The target is a GrpB family protein from Nonomuraea.

Target sequence: MARNNPDWESAGKALAAGLLDALTPPALRVEHIGGTSIPGMDAKPIFDLQVSVPDLDAAEAALAAALPPLGFADTTYFHDHVPAGSAGPPEMWRKRLWMRRGHTGPDVNLHIRQAGGPGERFALLFRDWFRAHPAAVPAYAAFKRALAEAVTGNAAYTETKNPVVDLVVATAEDWAARTGWKVT

Starting minibinder sequence: MDDDEDDEEEEERRREIAIKLFRELMKIFPPGSDLTPEQYEDFEEAFKRRLRLYSNTGFGDDDDDYDYDYPY

Backbone model:
């Protein structure tokens, strides 16, 4: 867990723009998401980028050709965590994850998701809620740091945090309904 | 032997700090939320159950190859 770097927002925006240019087609949009996309949020210095595609299966061959030359390696992660109480089939939470490590630029997690799917919405809603509620940012950062000290290993940390993240997004859904927030 | 007891006390203290900060976080989120007190309690209980499960065992140790920390 690192202190927030104010350069993260502009660096993530530049990464997203470059990836959109390189991955269209099939990319419809590329967004900087996660902790490094939120002003003031302490986070691991790993950029999370989301690539939204019209069809996850149809995009696979093009992305498999384009991503390795850019320094990305495929992973075995094929789905998101399904939030408690989610409606609809778990298949709607499919994704692909590519990673870039040890590159001359920053480390990147690249999330490939279906446009209009719940995983795309979840990521953007989390980011945009915190961007709109800066007073909550230090509280969430402090919580994450304390949790990282209470559990060992990324899997345990992630699994333990899931109910809290689900609660944050459930609160953000109420906010989205009241304010008219949309993915696009 | 005594080291084992001290480790258990330190683990419990770390869990208590994490629960305290979770509750402080929840005080900030409720403005404008439609969630009921019962829904908040369900999320807190789910968190506390997982915290006890994953902080008190070797589960995380077996996943040393787990490289991914999701973005939330």

All structures and binding effects here are computed, not measured, and may be mistaken.

## Variant 1: F47Q/Y66I/P71I

Binder F47 rests against the target's F143, L147, T160 and V164, Y66 against its Y77 and A155, and P71 hydrogen-bonds to its G35 backbone. Judge this variant: does predicted binding drop?

Yes, sharply, and no reliable bound arrangement emerges. Putting polar glutamine into a largely hydrophobic patch is a plausible cause, though any of the substitutions could contribute.

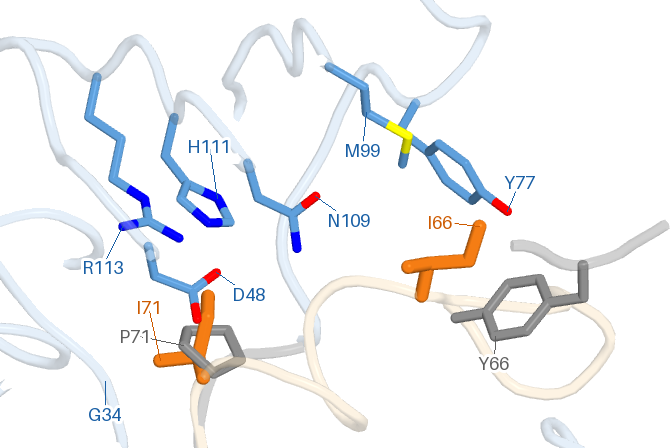
P71I and Y66I near target D48, Y77 and H111, with old side chains gray, new ones orange and target residues blue. Here and below, any dashes link polar atoms that lie close in one sampled model; the description keeps to bonds found in a majority of the models.

## Variant 2: F22K/F43M/D67Q

Binder F22 and F43 both touch target L167, while D67 forms a salt bridge with target R101. In which direction do these substitutions push predicted binding?

Nowhere; it stays about level. K22 has no lasting contact and the bridge disappears, but M43 meets target P163, V164 and L167, perhaps covering for F22.

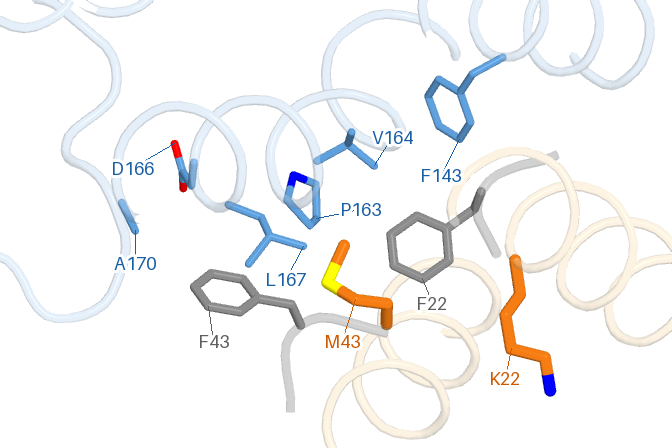
F43M and F22K near target F143, V164 and L167.

## Variant 3: F22Q/L25H/L35Q

Binder F22 touches target F143, V164 and L167, L25 touches target A139 and Y140, and loop residue L35 touches target A170. Claim: this variant binds better than the working design. Agree or disagree?

Disagree; it is predicted to bind far worse, with no dependable placement. Since lysine is tolerated at 22, the added polarity at 25 or 35 seems the likelier problem.

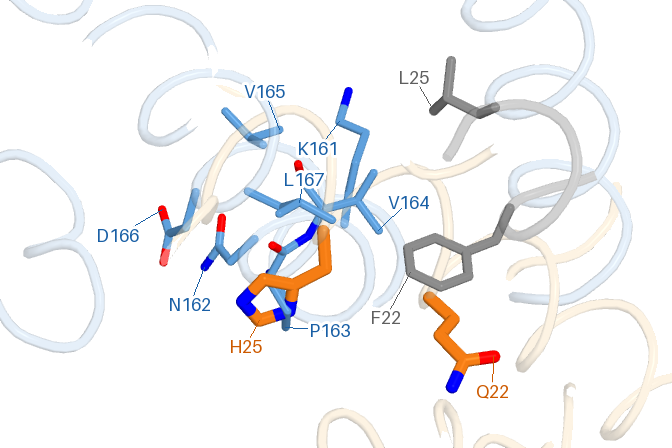
F22Q and L25H, overlaid on the earlier design's pose, with target P163, V164 and L167.

## Variant 4: F47Y/D63L/Y70K

Binder F47 occupies the patch around target F143, D63 touches target A155, and Y70 hydrogen-bonds to target N162. Does modelled binding drop?

Yes, steeply. Y47 loses target L147, L63 has no stable partner, and K70 keeps only target T158. The hydrophobic patch may resist even an added hydroxyl, although the other losses could matter too.

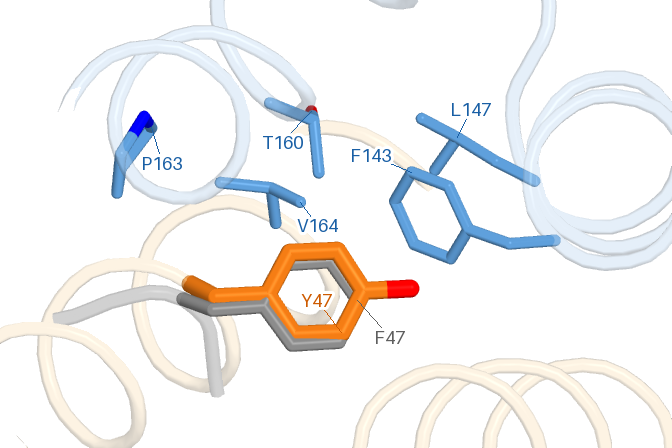
F47Y near target F143, L147 and V164.

## Variant 5: L21Q/F43Y/S55F

Binder L21 lies against target A142 and F143, F43 against target D166 and L167, and S55 grazes target A150 and V151. Which way does predicted binding move?

It stays roughly put. Q21 and Y43 keep the old partners, and Q21 adds target A146, while F55 finds no lasting contact. Positions 21 and 43 apparently accommodate polar groups.

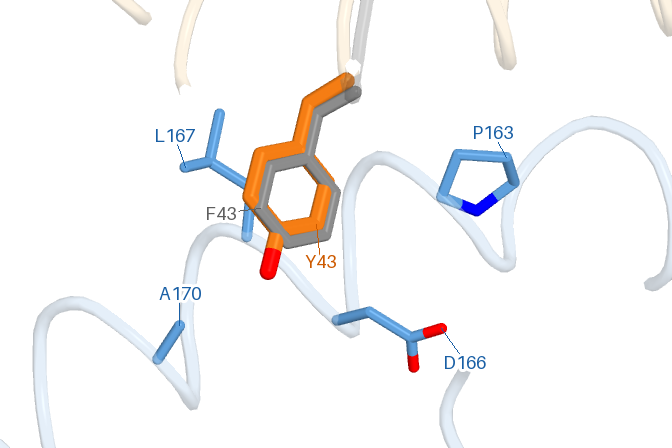
F43Y near target D166 and L167.

## Variant 6: R14K/F29I/P71E

Binder R14 touches target A150, F29 touches target W129, V168 and T171, and P71 sits against target D48 and H111. Claim: this variant beats the working design. Do you agree?

You should; it is predicted to bind better and becomes the working design. K14 keeps its partner, I29 adds target F130 and A136, and E71 trades the backbone bond to target G35 for a salt bridge with target R113. The broader hydrophobic fit, the charge pair or both may explain the gain.

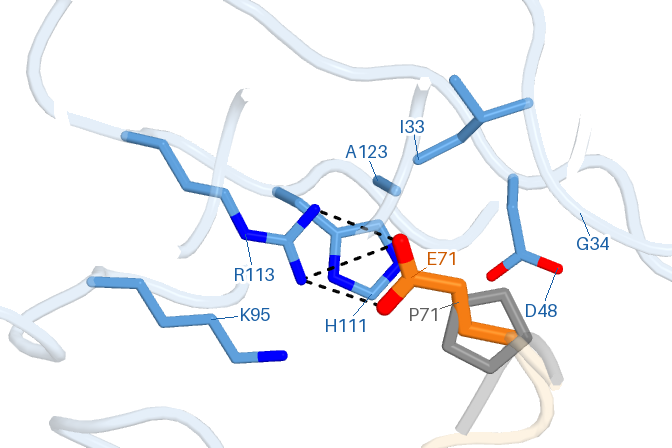
P71E near target D48, H111 and R113.

## Variant 7: A18K/F47M/D65A

Binder A18 touches target A146, F47 lies against target F143, T160, P163 and V164, and D65 brushes target N154. Judge the variant: does computed binding fall?

Yes, a long way, leaving no trustworthy pose. Flexible methionine may be a poor stand-in for a flat ring, or lysine may crowd the space alanine occupied.

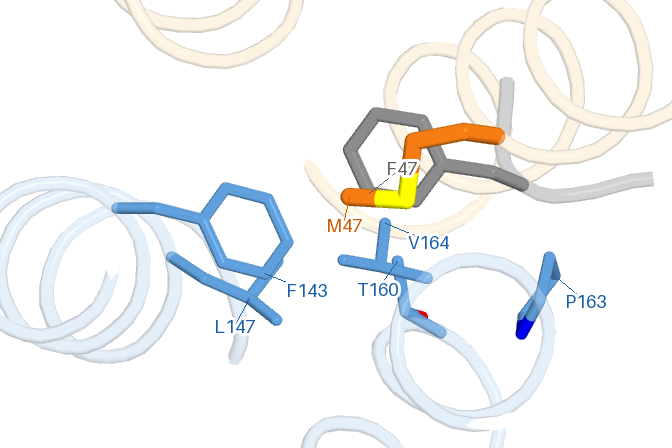
F47M near target F143, T160 and V164.

## Variant 8: Y68D/E71D/Y72L

In the binder's tail, Y68 grazes target Y77, E71 pairs with target R113, and Y72 nestles against target F122, A123, F126 and V165. In which direction is binding expected to go?

Neither up nor down, to speak of. D71 keeps the salt bridge, L72 retains target F126 and V165, and D68 makes only glancing contacts. An acid followed by a hydrophobic residue may suffice here.

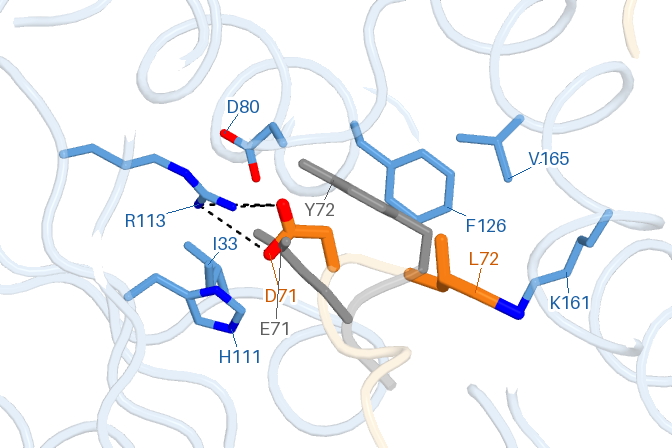
E71D and Y72L near target R113, F126 and V165.

## Variant 9: A46G/F47L/E71R

Binder A46 touches target P163, F47 fills the patch beside it, and E71 pairs with target R113. Claim: this is a better binder. Agree or disagree?

Disagree; predicted binding is far worse. G46 loses its contact, L47 only skims target T160 and V164, and R71 pairs with target D166 instead. Poorer packing probably hurts, perhaps compounded by the charge reversal and glycine's tendency to loosen helices.

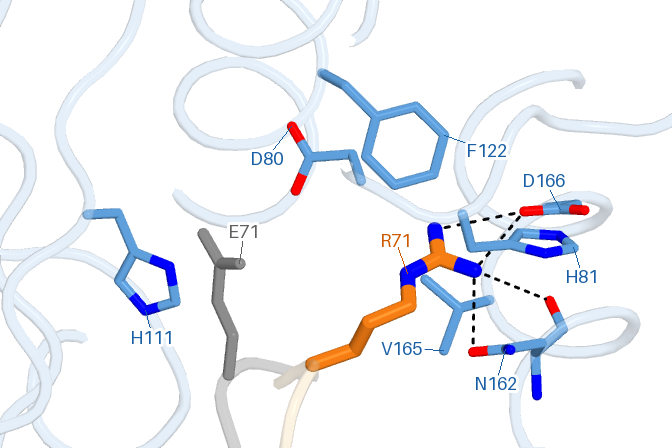
E71R near target H81, N162 and D166.

## Variant 10: L21Y/F22A/Y70S

Binder L21 and F22 both touch target F143, while Y70 lies against target K44, I46 and N154. Does predicted binding drop?

No, it holds about steady. Y21 adds target A146, A22 keeps only target F143, and S70 hydrogen-bonds to target G35, D48 and N109. The new bonds may offset the lost packing.

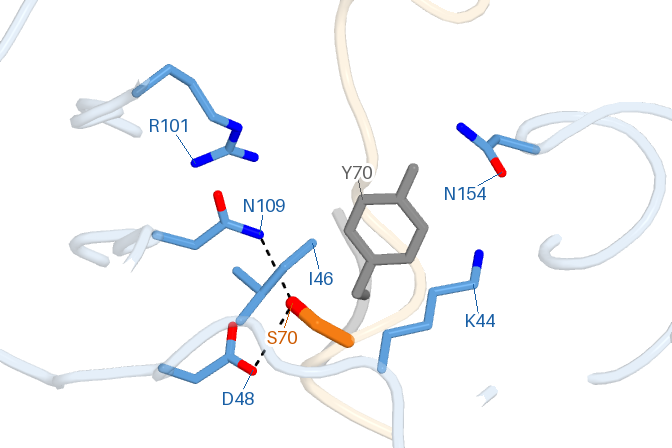
Y70S near target I46, D48 and N109.

## Variant 11: L25A/P30A/Y70S

Binder L25 touches target A139, Y140 and F143, P30's backbone bonds to target T171, and Y70 hydrogen-bonds to target N154. Which way does this push modelled binding?

Upward, and the variant becomes the working design. A25 keeps only target A139, A30 loses the backbone bond, and S70 again bonds to target D48 and N109. A small hydroxyl side chain plausibly suits that polar site, but Y70S brings no net gain in variant 10, so the accompanying substitutions seem to matter.

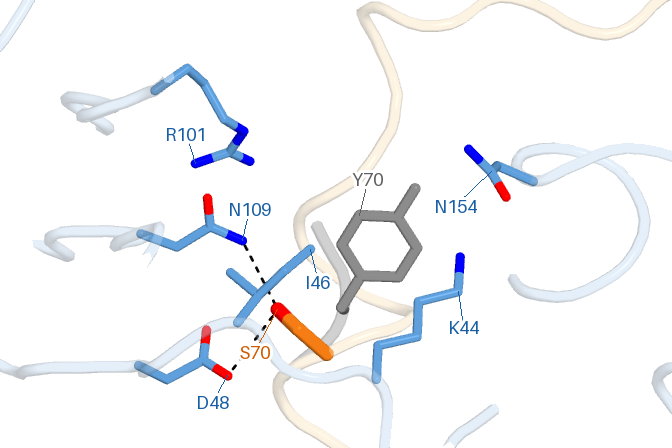
Y70S near target K44, D48, N109 and N154.

## Variant 12: M26Q/R50K/Y72H

Binder M26 touches target L167, R50 forms a salt bridge with target E159, and Y72 lies against target F122, A123, F126 and V165. Claim: this variant improves on the working design. Agree or disagree?

Disagree; it is predicted to bind worse. Q26 only grazes its partner, K50 keeps arginine's contacts, and H72 loses target A123 but adds a backbone bond to target K161. Weaker hydrophobic contact at 26 is one possible cause.

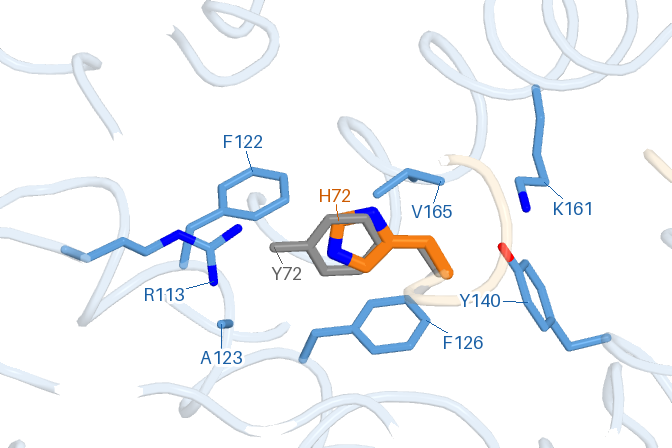
Y72H near target F122, F126 and K161.

## Variant 13: L21H/D34T/Y72H

Binder L21 touches target A142 and F143, D34 sits near the like-charged target D174, and Y72 meets target F122 and F126. Judge this one: does computed binding drop?

No, it is about unchanged. H21 adds target A146, T34 replaces the repulsion with a hydrogen bond, and H72 sits as before. Tolerance of histidine here points toward M26Q or R50K as the trouble in variant 12.

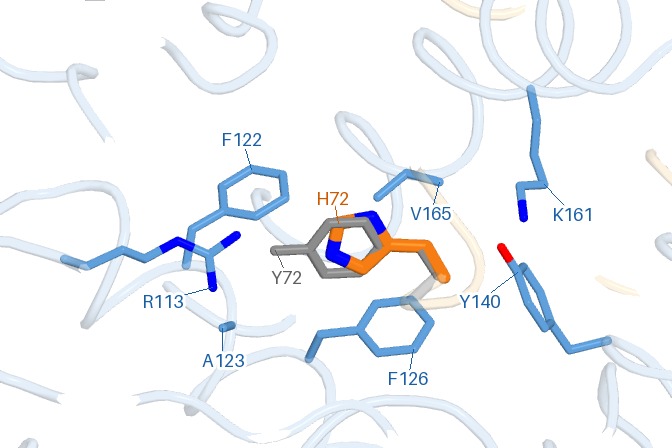
Y72H near target F126, Y140 and V165.

## Variant 14: L21H/N56D/Y68P

Binder L21 touches target A142 and F143, N56 has no regular partner, and Y68 touches target T158. Where does predicted binding go?

Essentially nowhere. H21 again adds target A146, D56 remains unengaged, and P68 meets target Y77. Having accepted both aspartate and proline, position 68 appears permissive.

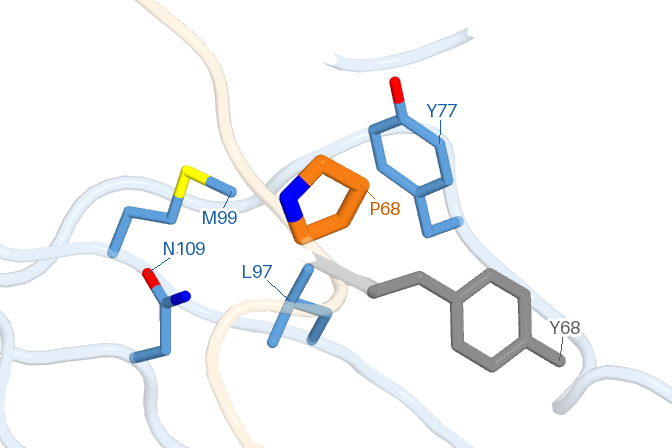
Y68P near target Y77 and M99, with the old binder overlaid on the new pose.

## Variant 15: A25V/Y54L/Y72F

Binder A25 touches target A139, Y54 touches target A156 and E159, and Y72 lies against target F122 and F126. Claim: this variant binds better. Agree or disagree?

Disagree; its predicted binding is worse. V25 adds target Y140 and F143, L54 adds target T160, and F72 keeps the ring's packing. Binder I29, however, loses target F130, A136 and T171, so valine may be nudging the first helix, though the contacts do not settle the cause.

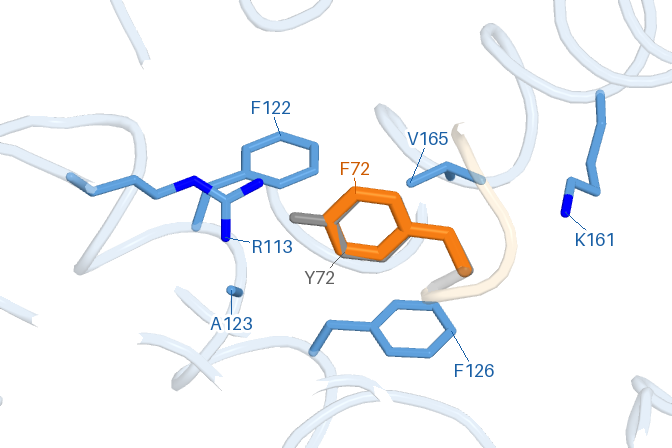
Y72F near target F122, A123 and F126.

## What the predictions favor

The best design overall is variant 11, which carries R14K/L25A/F29I/P30A/Y70S/P71E relative to the start.

Final sequence: MDDDEDDEEEEERKREIAIKLFREAMKIIAPGSDLTPEQYEDFEEAFKRRLRLYSNTGFGDDDDDYDYDSEY

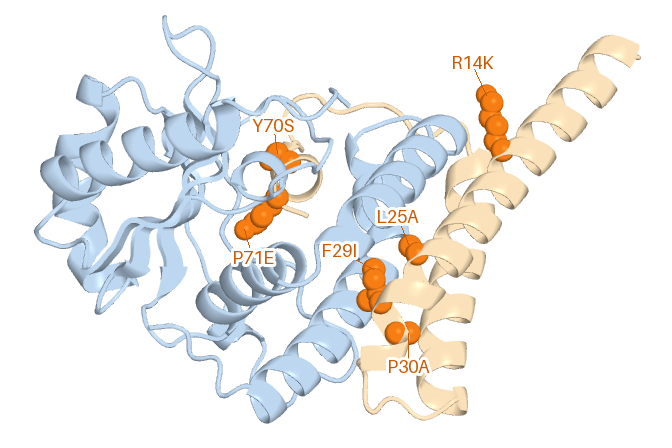
The final complex, with the target pale blue, the binder pale orange and side chains that differ from the start as orange spheres.

The predictions favor keeping phenylalanine at binder position 47, against target F143, T160 and V164. Every variant replacing it fares far worse, although none changes it alone. On the first helix they favor small A25, hydrophobic M26 against target L167, and I29 beside target W129 and V168. On the second, the best design retains R50 and Y54 at target E159.

In the tail, they favor serine at 70 for target D48 and N109, an acid at 71 for target R113, and a side chain at 72 that can pack against target F126 and V165. Binder positions 21, 22, 43 and 68 look adaptable. The changes to avoid, each seen only in combination, are replacing F47, putting polar residues at 25, 26 or 35, and reversing the charge at 71.